# Editing a minibinder against a bacterial response regulatory domain

The target is a bacterial response regulatory domain-containing protein.

Target sequence: MENTTTAKKILIIEDEVILLDLLTKKLSREGYEVKTAQNGKEGMLMMAKEVPDLVLTDIVMPEKNGFAVIAEMKQSELLKNVPIIIISNSGQPVDLDKARGLGVFDWLIKTEFDPQKVVEKVKQVLTRASQ

Starting binder sequence: MRSRSKKEIIEAIRKILRRYRDNKGFRRMAKTIERILETSDDEDVLWKVLIFVIQEAKKVRAEEREEEEQ

All structures and binding outcomes here are computed, not measured.

## I9V and K58E

Q: In the starting design, our initial baseline, I9 grazes the target's L22, while K58 forms salt bridges with the target's E14, D15 and D58 and hydrogen-bonds to its N89. Briefly: I9V plus K58E, and predicted binding?

A: They impair it. The mutant has no reliable bound structure, and the baseline stays. Glutamate is probably repelled by the acidic cluster that lysine paired with, though the shorter valine may also contribute.

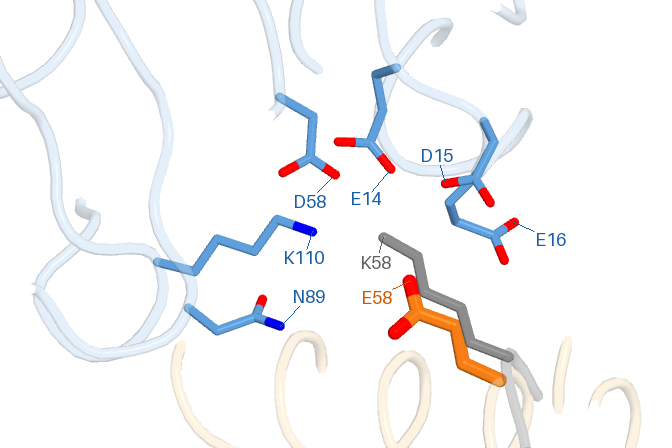
K58E near the target's E14, D15, D58 and N89, with the old side chain gray, the new one orange and target residues blue. In every panel, a dashed line is a polar contact in that particular model; a bond that most other predictions lack is treated as absent in the text.

## D44A and I54L

Q: Both edits are in the binder's helix 3, where D44 has no stable contact and I54 rests on the target's E16 and L19. How would you describe their predicted impact?

A: Positive, most likely, and this mutant becomes the baseline. L54 adds the target's I18 to its contacts and A44 brushes the target's D114, although the binder's K58 loses its salt bridges to E14 and D58. Leucine may fit the hydrophobic patch better, and alanine removes a negative charge near D114. Either could explain the gain.

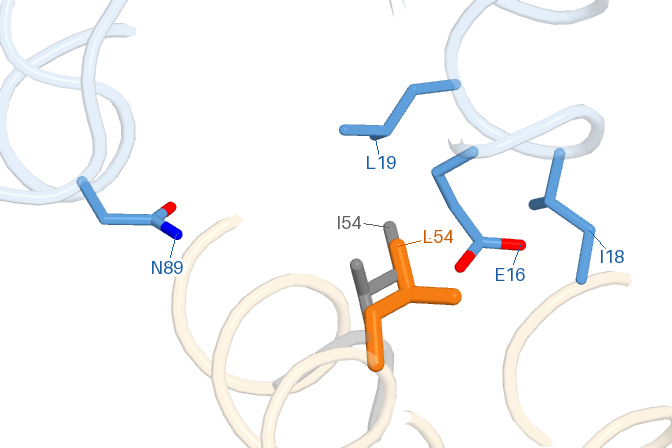
I54L with the target's E16, I18, L19 and N89.

## K48E and R61H

Q: The binder's K48 lightly touches the target's T111, and R61 forms a salt bridge with the target's E16. With K48E and R61H, would predicted binding get stronger?

A: No, it would weaken sharply, so the baseline stays. E48 still grazes T111, but H61 makes no lasting contact. Histidine is shorter and mostly neutral, so the lost salt bridge is a plausible cause, alongside the charge reversal at 48.

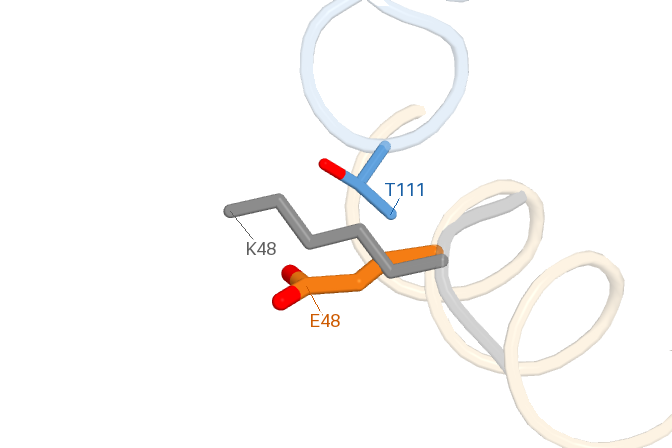
K48E beside the target's T111.

## E8A and L54Y

Q: E8, in the binder's helix 1, forms a salt bridge with the target's R29, and L54 sits against the target's E16, I18 and L19. Briefly: E8A plus L54Y, and predicted binding?

A: They impair it severely. No dependable complex emerges, and neither edit is kept. Alanine cannot pair with R29, and tyrosine may be too bulky for the space leucine fills.

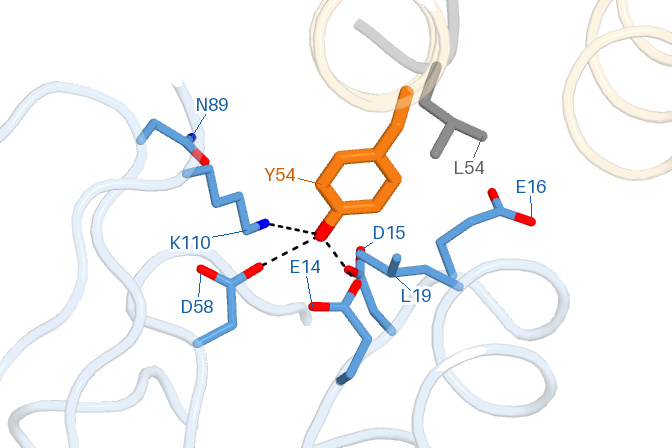
L54Y with target residues including E16, L19 and N89.

## E8R and W47Y

Q: The binder's E8 pairs with the target's R29. W47, in helix 3, lies against the target's L19, L22, F113, D114 and P115 and hydrogen-bonds to the backbone at K110 and F113. What impact are E8R and W47Y expected to have?

A: Strongly negative, most likely. The mutant cannot be placed on the target with confidence and is dropped. Arginine would face another positive charge, while tyrosine's smaller ring probably cannot reproduce tryptophan's packing and hydrogen bonds.

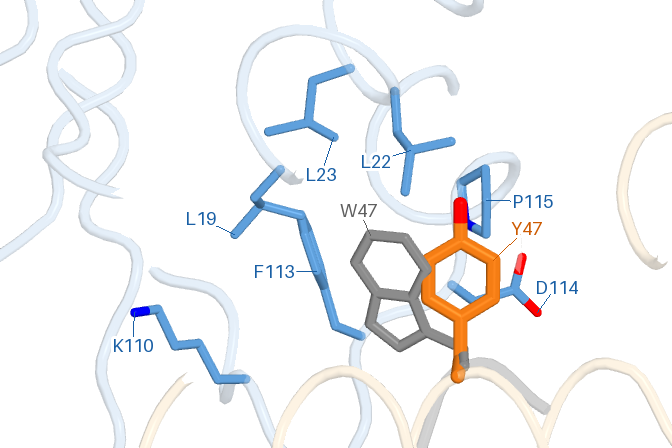
W47Y among the target's L19, L22, K110, F113 and P115.

## E8K and R61K

Q: The binder's E8 and R61 form salt bridges with the target's R29 and E16, respectively. If both became lysine, would predicted binding get stronger?

A: No, it would be much weaker, and the baseline stands. K8 lies against the target's K25, bringing two positive charges together, and K61 only grazes E16. Losing both salt bridges probably explains the drop. Lysine keeps arginine's charge at 61, but apparently lacks the reach or geometry.

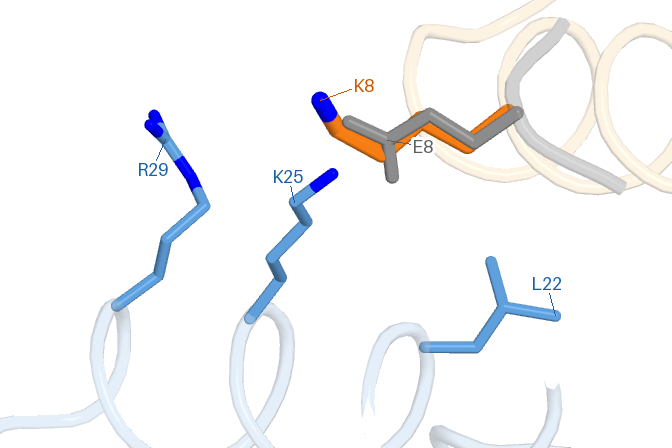
E8K near the target's L22, K25 and R29.

## R4Y, K48S and L54Y

Q: The binder's R4 leans on the target's R29 despite their shared charge. K48 brushes the target's T111, and L54 meets the target's E16, I18 and L19. Briefly: these three edits and predicted binding?

A: They impair it greatly, leaving no trustworthy bound structure, and are discarded. L54Y has now appeared in two poor mutants, which suggests crowding, but it has company in both.

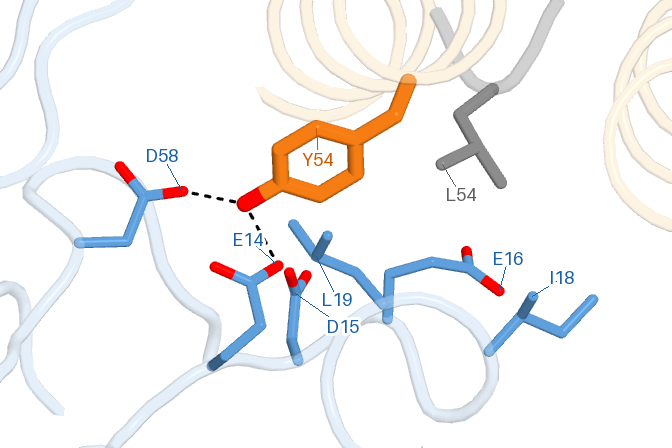
L54Y with target residues including E16, I18 and L19.

## A44G and K48I

Q: The binder's A44 and K48 make only light contact, with the target's D114 and T111 respectively. How would you describe the predicted impact of A44G and K48I?

A: Very negative, most likely. The binding arrangement becomes uncertain, and the baseline stays. Such light contacts do not explain so large a loss. Glycine may loosen helix 3, and isoleucine removes a positive charge from its surface.

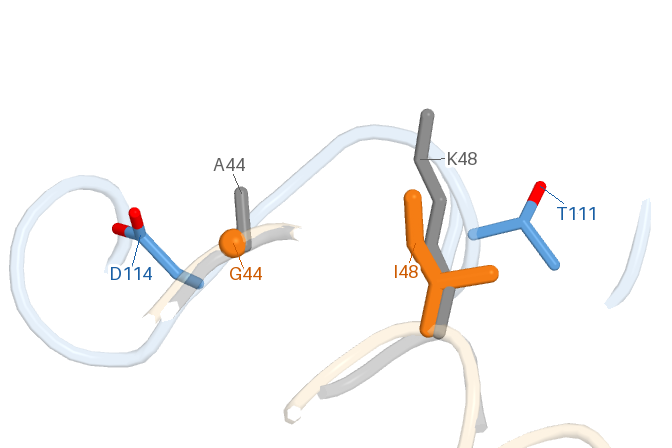
K48I and A44G near the target's T111 and D114.

## L50K and R65Y

Q: In helix 3, L50 skims the target's I18, L19 and L22, while R65 has no steady partner. If the binder carried L50K and R65Y, would predicted binding get stronger?

A: No, it would fall steeply, with no convincing complex, so neither edit is kept. Lysine would bring a charge up to three hydrophobic side chains, which is probably costly. The part R65Y plays is unknown.

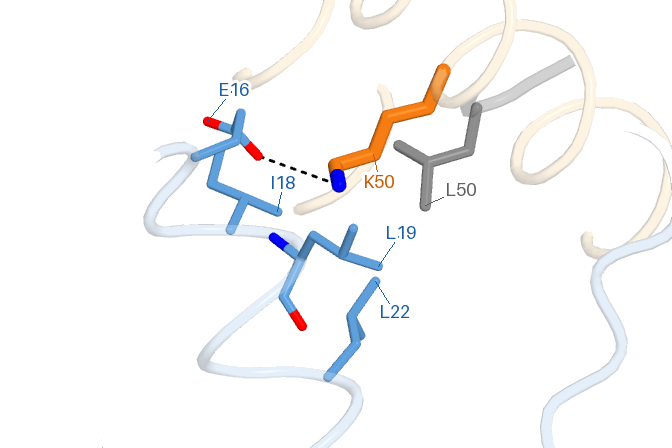
L50K with the target's E16, I18, L19 and L22.

## L50Y and L54E

Q: The binder's L50 lightly touches the target's I18, L19 and L22, and L54 rests on the target's E16, I18 and L19. Briefly: L50Y plus L54E, and predicted binding?

A: They impair it badly. No reliable bound structure is found, and the baseline holds. Glutamate would put a negative charge beside E16 and against a hydrophobic patch, and tyrosine may crowd the same patch.

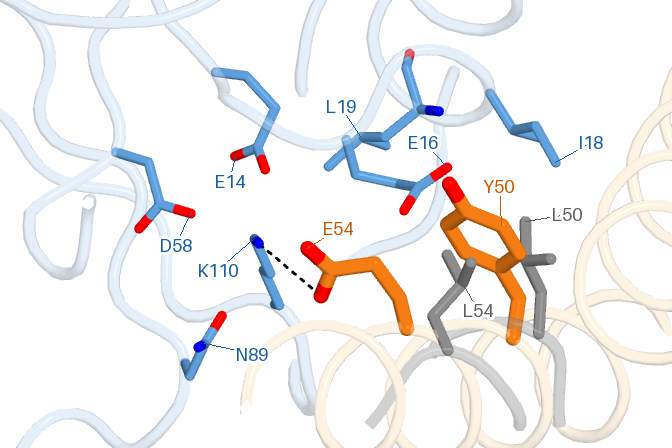
L54E and L50Y with target residues including E16, I18 and L19.

## R4W and L54E

Q: The binder's R4 lies along the target's R29, and L54 covers the target's E16, I18 and L19. What impact are R4W and L54E expected to have?

A: Heavily negative, most likely. The mutant has no well-defined position on the target and is set aside. A second poor result with L54E fits a need for a nonpolar residue there, although the large tryptophan at 4 could also interfere.

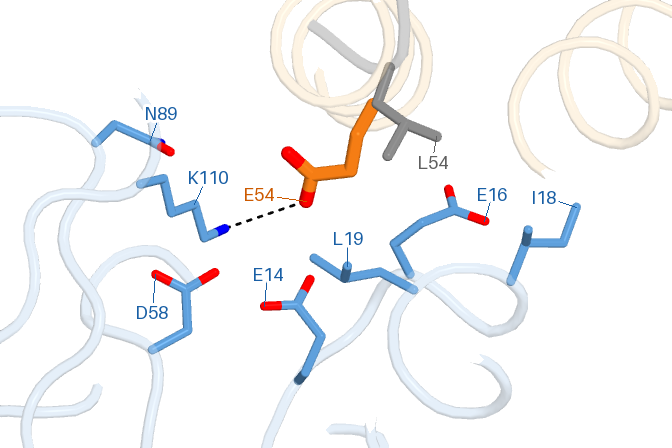
L54E near the target's E14, E16, I18, L19 and D58.

## E8V, I16S and A44H

Q: The binder's E8 pairs with the target's R29, I16 in helix 1 presses on the target's I18, and A44 grazes the target's D114. With these three edits, would predicted binding get stronger?

A: No, it would weaken greatly, and the baseline stays. V8 meets the target's L22 and H44 hydrogen-bonds to D114. The binder's Q55 and K58 also gain polar contacts, with the target's N89, D58 and V60. But the R29 salt bridge is gone, the binder's R4 leaves R29, and S16 hardly reaches I18. These losses along helix 1 seem to outweigh the gains.

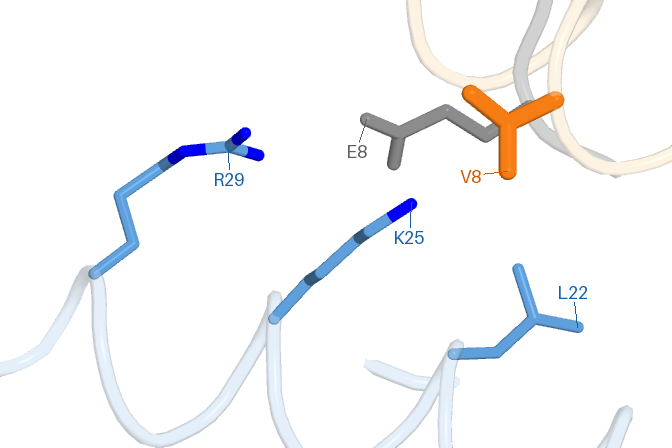
E8V near the target's L22, K25 and R29.

## R4Y and K58L

Q: The binder's R4 rests on the target's R29, and in this baseline K58 only brushes the target's D15 and V60. Briefly: R4Y plus K58L, and predicted binding?

A: They impair it markedly. There is no dependable complex, and both edits are dropped. An aromatic ring may fit poorly at 4, and leucine may be a poor neighbor for the acidic cluster even where lysine made little direct contact.

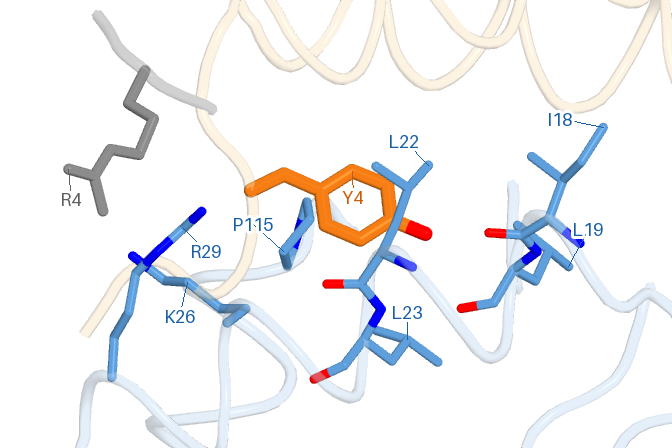
R4Y, with the mutant laid onto the baseline's pose, near the target's L22, K26, R29 and P115.

## L50M and R65F

Q: The binder's L50 skims the target's I18, L19 and L22, and R65 makes no lasting contact. How would you describe the predicted impact of L50M and R65F?

A: Negative, most likely, so the baseline stays. M50 settles against L22, and F65 finds no partner. The contacts do not explain the decline, though methionine's flexibility or the lost charge at 65 might.

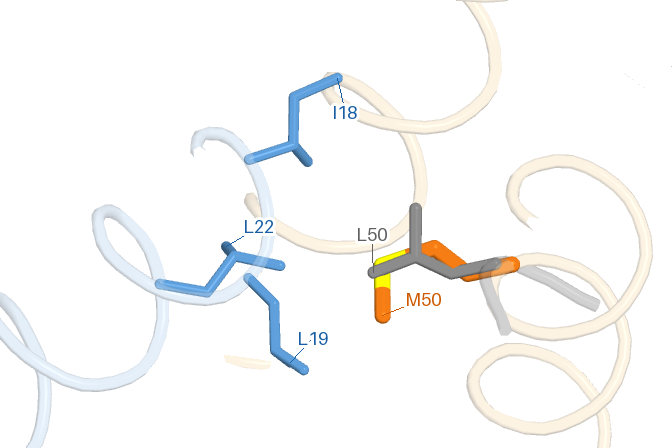
L50M beside the target's I18, L19 and L22.

## I16M, L50M and I51V

Q: The binder's I16 rests on the target's I18, and L50 grazes the target's I18, L19 and L22. I51, in helix 3, meets the target's L19, K110 and T111. With these three edits, would predicted binding get stronger?

A: No, it would weaken, and none is kept. M16 adds the target's E16, but V51 loses L19 and M50 loses L22. The binder's K58 regains its salt bridge to the target's D58, while its K15 meets I18 and nears the target's positive K25. Thinner hydrophobic packing and that repulsion may account for the loss.

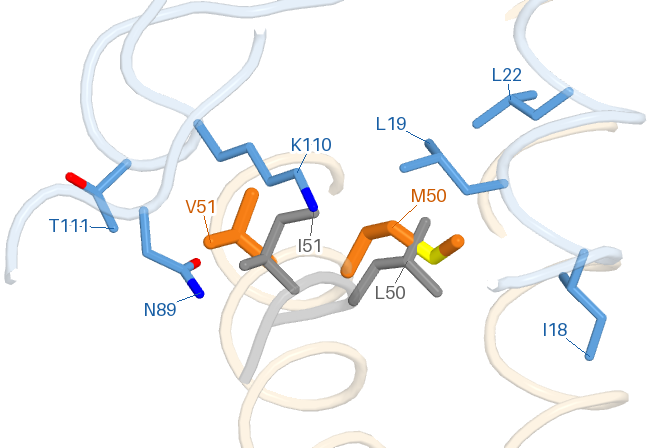
I51V and L50M with the target's I18, L19, L22, K110 and T111.

## S5T and K48R

Q: S5, in the binder's helix 1, lightly touches the target's K26 and R29, and K48 brushes the target's T111. Briefly: S5T plus K48R, and predicted binding?

A: They improve it, and this mutant becomes the baseline. T5 hydrogen-bonds to R29 and rests on the target's P115, while R48 still only grazes T111. The binder's I9 and E43 also reach P115, and E43 meets the target's D114, though I51 loses T111. Threonine's added methyl group may help seat helix 1, but the two edits are not tested separately.

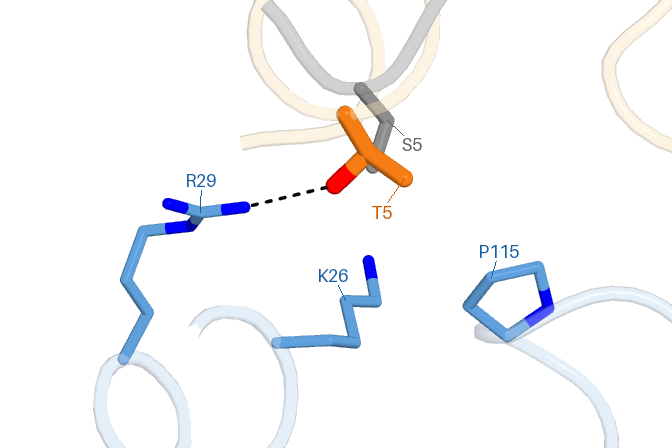
S5T with the target's K26, R29 and P115.

## R4Q, K15F and L50I

Q: The binder's R4 lies against the target's like-charged R29, K15 in helix 1 has no steady contact, and L50 skims the target's I18, L19 and L22. What impact are these three edits expected to have?

A: Positive, most likely, and all three are kept. Q4 stays against R29 without the repulsion, F15 brushes I18, and I50 lightly touches I18 and L22. The binder's E8 also comes to rest on the target's K25. Removing positive charge near this basic stretch is a plausible reason, though no single edit can be credited.

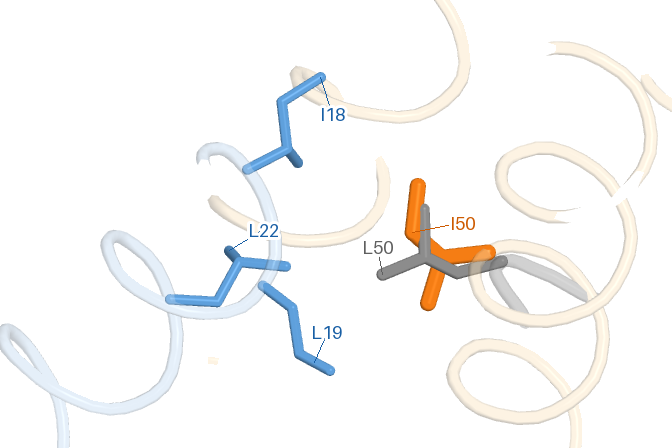
L50I beside the target's I18, L19 and L22.

## The final design

The best design carries R4Q, S5T, K15F, D44A, K48R, L50I and I54L. It is predicted to bind far better than the start, and its interface is modelled with confidence.

Final sequence: MRSQTKKEIIEAIRFILRRYRDNKGFRRMAKTIERILETSDDEAVLWRVIIFVLQEAKKVRAEEREEEEQ

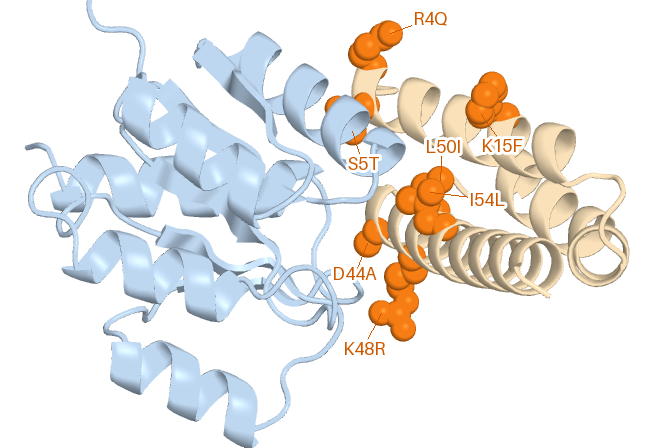
The whole final complex, with the target pale blue, the binder pale orange and side chains that differ from the start as orange spheres.

## What this target wants from a binder

Every mutant combines edits, so preferences at single positions are inferences.

At the center, the predictions favor tryptophan at binder position 47, which covers the target's L19, L22, L23, F113, D114 and P115 and hydrogen-bonds to the backbone at K110 and F113. Around it, they favor aliphatic side chains at binder positions 9, 16, 50, 51 and 54, with leucine at 54 and isoleucine at the rest. These meet the target's I18, L19, L22 and P115.

Facing the target's basic K25, K26 and R29, they favor glutamate at 8, threonine at 5 and neutral glutamine at 4. Near the target's acidic cluster, they favor arginine at 61 to pair with E16, and keeping lysine at 58. They also favor a positive residue at 48, where the final arginine hydrogen-bonds to the backbone of the target's T111, and alanine at 44.

The predictions argue against giving up the salt bridges at binder positions 8 and 61, placing charges or tyrosine at 50 and 54, using methionine at 50, and putting aromatic rings at 4.